# Reading a nanobody's interface with an acetyltransferase

The surface this nanobody covers has two neighboring parts. One is an acidic stretch of loop and helix beside a few lysines and arginines. The other is a strand running into a loop, with backbone groups available for hydrogen bonding. Both belong to a putative acetyltransferase from the PVC group of bacteria.

Target sequence: MEVREIAYQSPEYQAELELRNQVLRIPLGLCVYDDPLDEEHDQWHYGLFNGQQLVGCVIALPKSPTHVKLRQMAIDASQQKSGCGRLLLTTVEQQLVGRGISSIELAARAVVAEFYEKLGYHRCGDEFVEVGIAHITMQKQLS

Starting nanobody: EVQLVESGGGVVQPGGSLRLSCVASRIGYRLIIIAWYRQTPGNQRDWLATITIKGNAYYADSVKGRFTVSRDNAKNTVYLQMNSLRPEDTALYYCRDPDFDYWGQGTLVTVSS

Co-folded model of the target and the binder:
């Protein structure tokens, strides 16, 4: 499996949108095509590929020259519990260091916060609840 | 680049009501999921309520039954209706887009006789 950057509005971006829709939006009764997609042109999109098939994605939203928020992390249901999330996230972290990023934040579902804690993230407040699922902000300093 | 803007705060007597509003600073930025918070000095922000663009709403136990979150999609505006206000509800109130992590500057609510 390979992690690659996805170009905005490429064919791979369309695959990213469909994966996000299936994993993140449909379970909430929402549609990804209602999202403010025109805001995504200056964010960094990463895909996890098995050959040509997109099986995971995450977006890095720059908040400052050295700080990003990760958003829209999605892993295809067929790859759940296969270590794909760890591979995607650790590879993206390495690429972000190469871009001069020194810290990351994300919002995690509380039920999976331990996954991020094992990867060096820590809880830092600003929780919310949606569809009965608590989310909490987590942060990591990159060296 | 996008800021959220809260309004509708003020001074109210105990038992009174206020309605807060949340809008985006950029025309055309659609509010998909919005969460409300409040903060008192020296404390973390407390989550109060969340609403999705489809109108599904979720509440913290501390405000359930007294606060109602709603939206008018034609105006791209989210509201927090606060009823039966108590002195303990005195705080700075924020709306947040938790996906892009956009916040407002906050609107002050004071519950005092």
């Amino acid at each position: 499996m390979e992690v690659r950057e996805i170009a905005y509005q490429s064919p791979e971006y369309q695959a990213e949108l469909e994966l996000r829709n299936q994993v993140l939006r449909i379970p909430l009764g929402l549609c990804v095509y209602d999202d403010p997609l025109d805001e995504e042109h200056d964010q960094w999109h990463y895909g996890l590929f098995n050959g040509q098939q997109l099986v995971g994605c995450v977006i890095a939203l720059p908040k400052s020259p050295t700080h990003v928020k990760l958003r829209q992390m999605a892993i295809d249901a067929s790859q759940q519990k296969s270590g794909c999330g760890r591979l995607l996230l650790t590879t993206v972290e390495q690429q972000l260091v190469g871009r001069g990023i020194s810290s990351i934040e994300l919002a995690a579902r509380a039920v999976v916060a331990e996954f991020y804690e094992k990867l060096g993230y820590h809880r830092c407040g600003d929780e919310f609840v949606e569809v009965g699922i608590a989310h909490i902000t987590m942060q990591k300093q990159l060296s | 680049e996008v800021q959220l803007v809260e309004s509708g705060g003020g001074v109210v007597q105990p038992g009174g009501s206020l309605r807060l509003s949340c809008v985006a600073s950029r025309i055309g930025y659609r509010l998909i999921i919005i969460a409300w918070y409040r903060q008192t000095p020296g404390n973390q922000r407390d989550w109060l309520a969340t609403i999705t663009i489809k109108g599904n709403a979720y509440y913290a136990d501390s405000v359930k039954g007294r606060f109602t979150v709603s939206r008018d999609n034609a105006k791209n505006t989210v509201y927090l209706q606060m009823n039966s206000l108590r002195p303990e509800d005195t705080a700075l109130y924020y709306c947040r887009d938790p996906d892009f992590d956009y916040w407002g500057q906050g609107t002050l609510v004071t519950v005092s006789s």

Every structure and outcome here is computed, with the predicted interface serving as the evidence, and nothing is measured. Residues are numbered sequentially along each chain, without an antibody numbering scheme. Each mutant is built on and compared with the incumbent, the best design so far.

## 1. I33V and T50I

Would I33V with T50I leave the nanobody binding any differently from the incumbent?

Result: Yes, it is predicted to bind far more weakly.

In the incumbent, I33 of CDR1 rests against target L30 and E130, while T50 of CDR2 hydrogen bonds to the backbone of target V129. The mutant has no reliable bound structure, and the two replacements cannot be judged separately here.

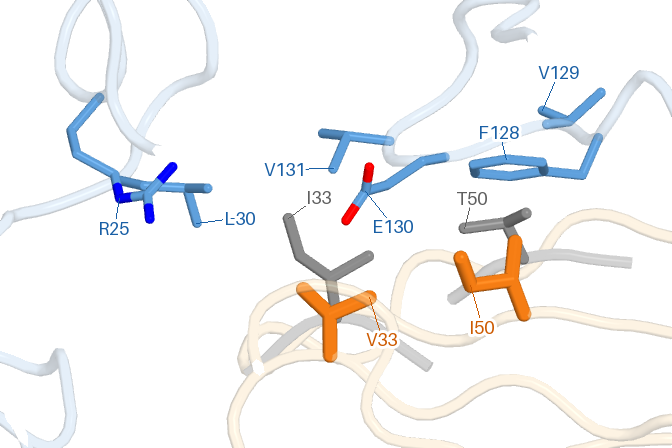
I33V and T50I near target L30, V129 and E130, with old side chains gray, new ones orange and target residues blue. Throughout, dashed lines are the polar contacts of just the one model drawn; the text follows the consensus of the predictions, so the two can differ.

## 2. T50L

Following T50L, how does the nanobody compare with the incumbent?

Result: Its predicted binding is much worse.

Again, no convincing complex emerges. Leucine, like isoleucine, is bulkier than threonine and has no hydroxyl to offer the target's V129 backbone. This spot probably needs a small hydrogen-bonding side chain.

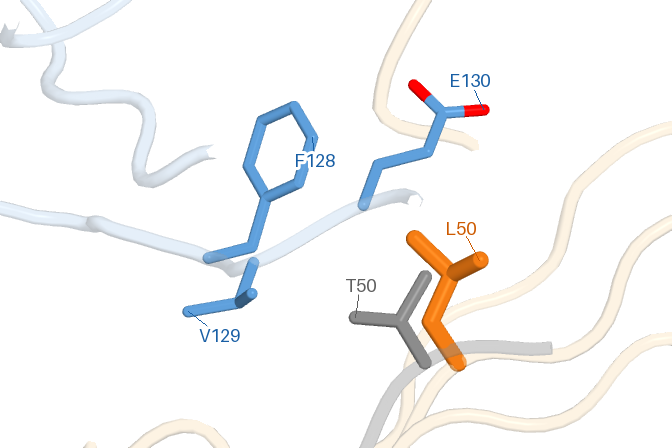
T50L beside target F128, V129 and E130.

## 3. Y58F

Would dropping Y58F from the panel mean missing a better binder?

Result: No, predicted binding declines.

In CDR2, Y58 lies against target E130 and V131. Phenylalanine keeps both and adds V129, but nanobody R96 loses its hydrogen bond to the target's D126 backbone, and nanobody F100 leaves target L61. The local contacts do not explain the decline.

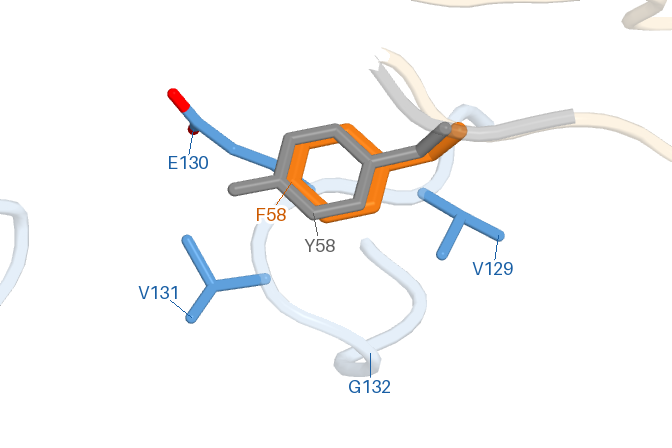
Y58F beside target V129 through G132.

## 4. T52I and F100Q

Is the T52I, F100Q mutant a stronger binder?

Result: No, it is predicted to be weaker.

In CDR2, T52 only grazes the target, whereas isoleucine settles against target V131. In CDR3, F100 nestles among target P36, E39, L61 and R71, and its backbone bonds to K63. Glutamine retains only P36 and adds a hydrogen bond to target Q43. The lost packing plausibly outweighs the gains, though neither replacement is tested alone.

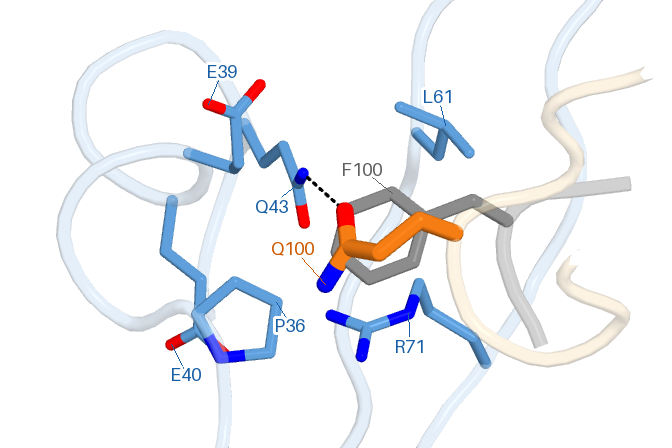
F100Q among target P36, E39, Q43, L61 and R71.

## 5. P98M

True or false: P98M changes binding very little.

Result: False; predicted binding deteriorates sharply.

P98 in CDR3 sits against target F128 and makes a backbone hydrogen bond to target K69. With methionine, the complex cannot be modelled with confidence. The long side chain may not fit this space.

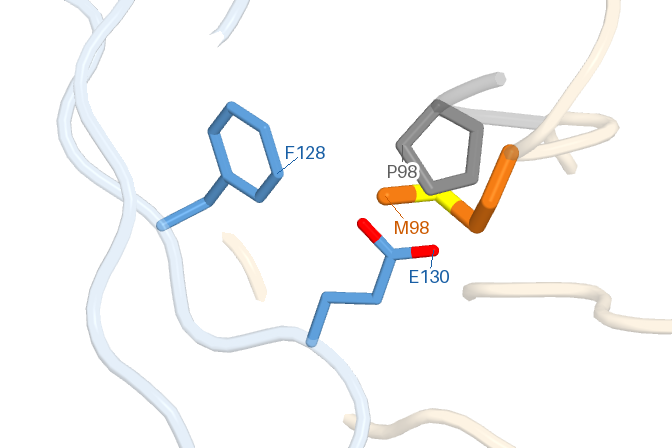
P98M near target F128 and E130.

## 6. I33L

Would I33L leave the nanobody binding any differently?

Result: Yes, more weakly in the prediction.

Leucine still touches target E130 but trades L30 for F128, while nanobody K54 gains a hydrogen bond to the target's G29 backbone. Leucine and isoleucine are the same size, so shape is the likely issue.

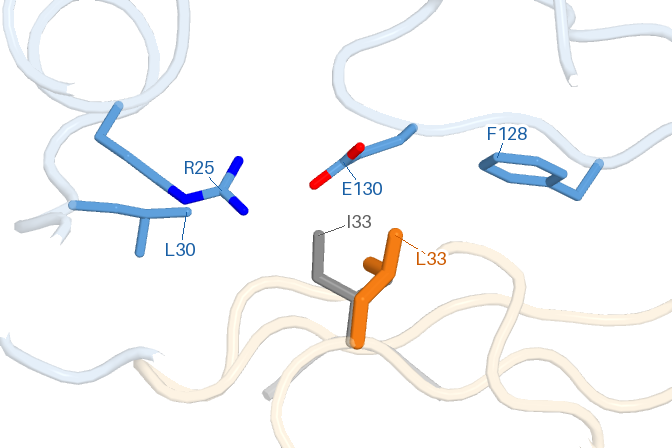
I33L among target L30, F128 and E130.

## 7. I33Y

Following I33Y, how does binding compare with the incumbent's?

Result: It is predicted to be far worse.

Tyrosine keeps isoleucine's contacts with target L30 and E130. Elsewhere, nanobody Y37 loses its packing against target D126, R45 loses its salt bridge to that aspartate, and nanobody Y58 leaves target E130. The large ring may push the nanobody away from the strand.

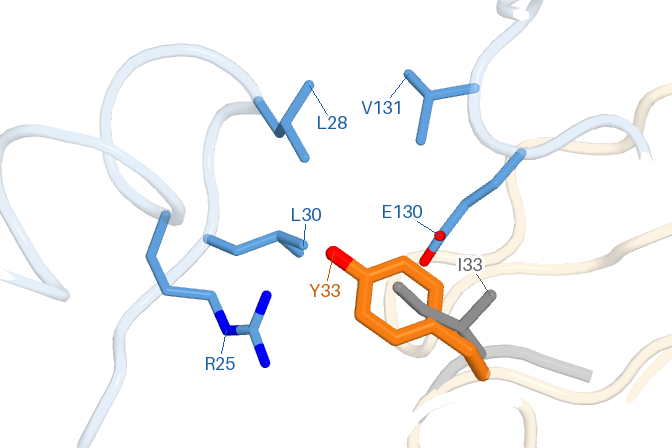
I33Y near target L28, L30 and E130.

## 8. R26T and Y102R

Would skipping R26T with Y102R mean missing a better binder?

Result: No, modelled binding falls.

R26 in CDR1 forms a salt bridge with target E39, while threonine has no lasting contact. In CDR3, Y102 only brushes target K63, and its replacement takes over the E39 bridge. However, nanobody Y37, R96 and W103 all lose contacts with target D126, which may be the real cost of this pair.

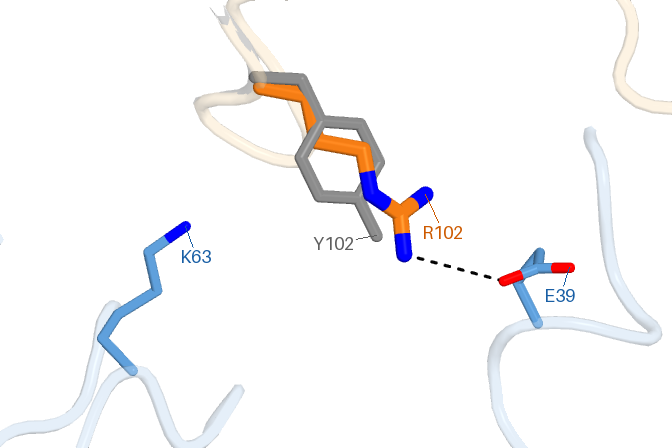
Y102R near target E39 and K63.

## 9. F100Y

Is the F100Y mutant a stronger binder?

Result: Yes, it is predicted to be stronger.

The ring still lies against target E39, L61 and R71, and the backbone bond to K63 remains. Tyrosine adds hydrogen bonds to target Q43 and R71. Its hydroxyl seems to suit a pocket that combines nonpolar surface with polar groups. F100Y is carried forward.

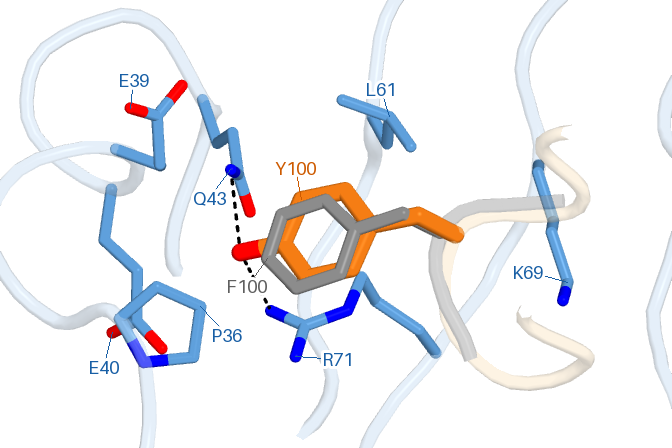
F100Y among target E39, Q43, L61 and R71.

## 10. Y100L

True or false: Y100L changes binding very little.

Result: False; computed binding worsens.

Leucine touches only target P36 and R71, giving up tyrosine's hydrogen bonds and its packing against E39 and L61. It is probably too short to span the pocket.

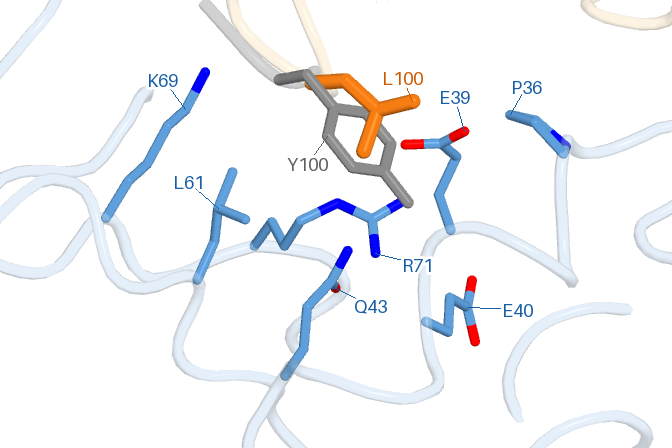
Y100L among target P36, E39, L61 and R71.

## 11. Y100S

Would Y100S leave the nanobody binding any differently?

Result: Yes, predicted binding is far weaker.

No dependable bound arrangement appears. Serine has a hydroxyl, but presumably can neither reach target Q43 nor cover L61 and R71 as tyrosine does.

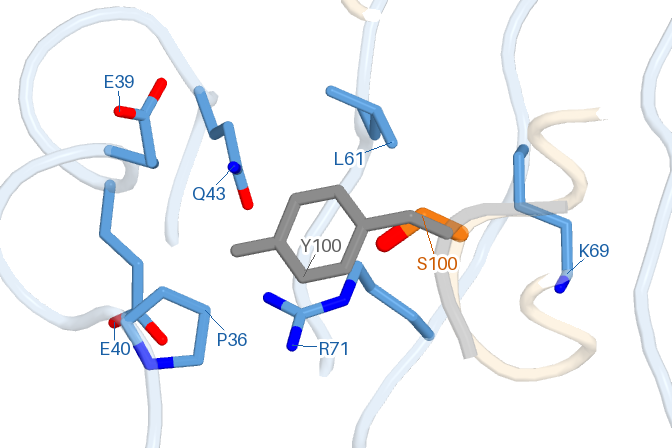
Y100S near target Q43, L61 and R71.

## 12. Y58D

Following Y58D, how does the nanobody compare with the incumbent?

Result: It is predicted to bind better.

Where tyrosine leans on target E130 and V131, aspartate touches V129 and V131 and hydrogen bonds to the backbone of V131 and G132. A carboxylate is a good partner for backbone NH groups, so this loop seems to reward hydrogen bonding over ring packing. Nanobody Y37 also regains contact with target D126. Y58D joins the incumbent.

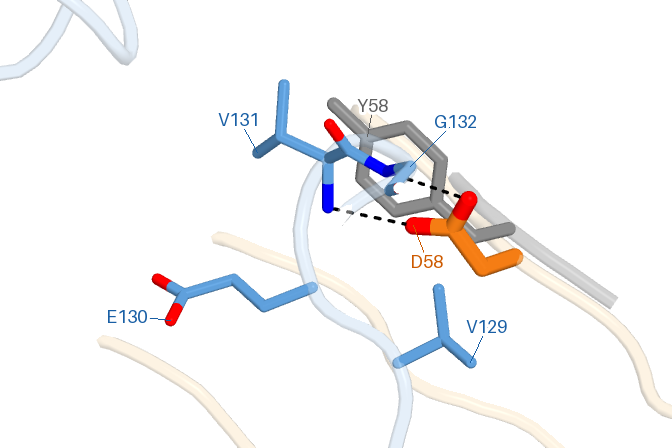
Y58D beside target V129, V131 and G132.

## 13. I32V and P98T

Would leaving out I32V with P98T mean missing a better binder?

Result: Yes, keep it; predicted binding improves.

In CDR1, I32 rests on target D35, which valine only skims. T98 preserves proline's contacts with target K69 and F128 and adds a hydrogen bond to E130. That bond is a plausible source of the gain, but neither replacement is isolated. Both are carried forward.

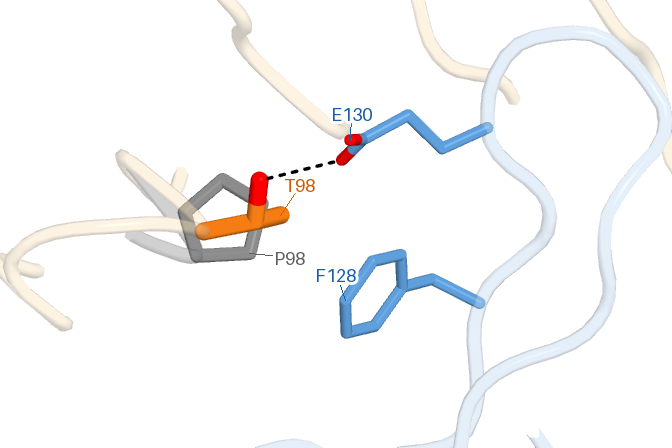
P98T beside target F128 and E130.

## 14. T98A and Y100M

Is the T98A, Y100M mutant a stronger binder?

Result: No, it is predicted to bind about as well.

Alanine keeps target K69 and F128 but loses the E130 bond. Methionine keeps target L61, R71 and the backbone bond to K63, but loses P36, E39 and Q43. The contacts do not explain why these losses cost so little. Methionine may be long enough to occupy the pocket's core, so a ring appears optional. The incumbent stays.

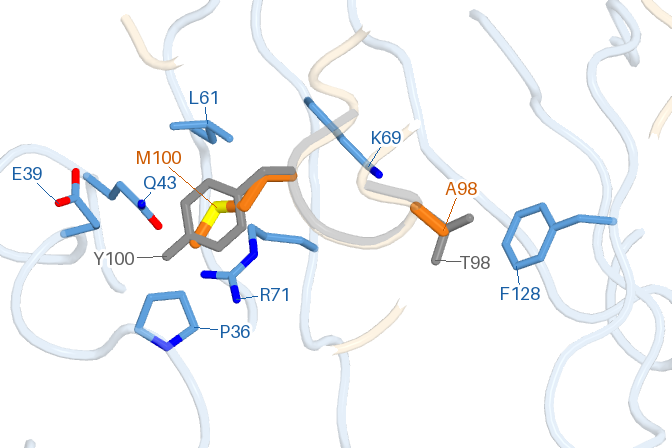
T98A and Y100M near target L61, K69, R71 and F128.

## 15. R30E and D58E

True or false: R30E with D58E changes binding very little.

Result: False; predicted binding drops steeply.

R30 in CDR1 lies against target D34 and bonds to its backbone, whereas glutamate hardly makes contact. Nanobody E58 keeps the backbone bond to target G132 but loses the one to V131. Nanobody K54 also loses a salt bridge to target D34, and nanobody Y37 and R96 lose bonds to the target's D126 backbone. Repulsion from the acidic patch around D34 is a possible cause.

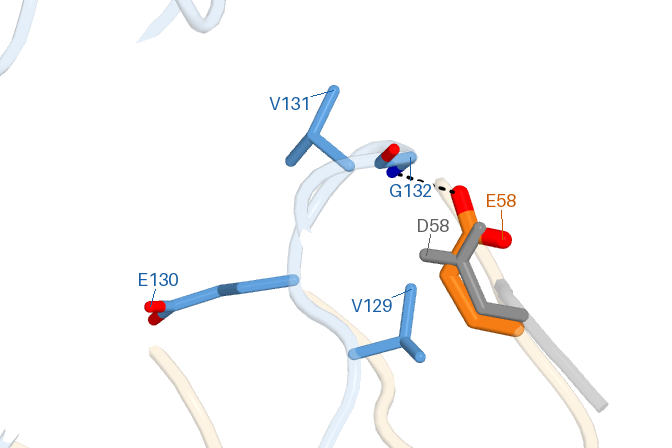
D58E, paired here with R30E, beside target V129, V131 and G132.

## 16. D58E

Would D58E alone leave the nanobody binding any differently?

Result: No, essentially no differently in the prediction.

Glutamate again packs against target V129 and V131 and bonds to the G132 backbone. Losing the V131 hydrogen bond seems tolerable, which points to R30E as the main liability in the previous mutant. The incumbent keeps D58.

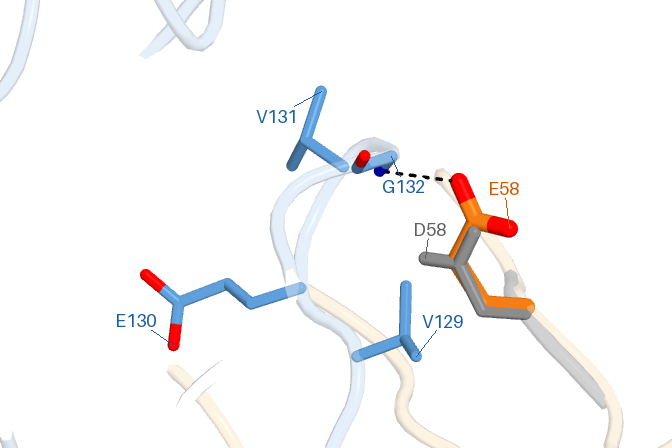
D58E beside target V129, V131 and G132.

## What this target wants

The best design carries I32V, Y58D, P98T and F100Y. It is predicted to bind far better than the start, with a confidently modelled interface.

Final nanobody: EVQLVESGGGVVQPGGSLRLSCVASRIGYRLVIIAWYRQTPGNQRDWLATITIKGNADYADSVKGRFTVSRDNAKNTVYLQMNSLRPEDTALYYCRDTDYDYWGQGTLVTVSS

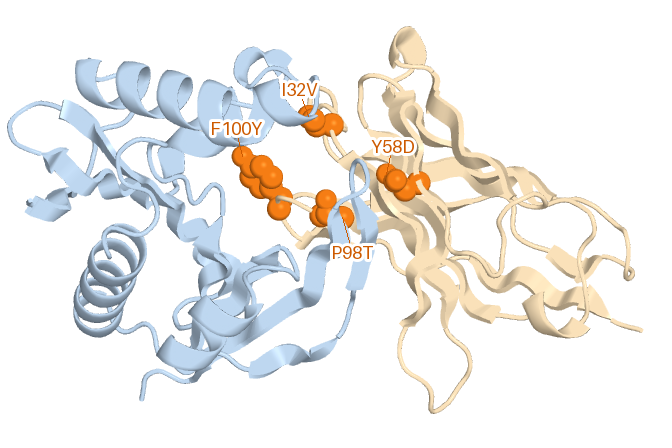
The final complex, with the target pale blue, the nanobody pale orange and the side chains that differ from the start as orange spheres.

Along the target's D126 to G132 stretch, the predictions favor hydrogen bonds to the backbone, made by nanobody Y37, T50, R96 and an acidic residue at 58. Nanobody R45, W47 and W103 add a salt bridge and packing there. Nanobody position 33 does best with isoleucine, and 98 with a compact side chain such as threonine.

On the neighboring surface, the predictions favor a large side chain at nanobody position 100 that reaches target L61 and R71, with tyrosine also bonding to Q43. They also favor retaining nanobody R26 and R30 opposite target E39 and D34. Nanobody D99, never varied, pairs with target R25 and R71.

The nanobody replacements to avoid, on these predictions, are bulky nonpolar residues at 50, leucine or tyrosine at 33, phenylalanine at 58, methionine at 98, leucine or serine at 100, and glutamate at 30.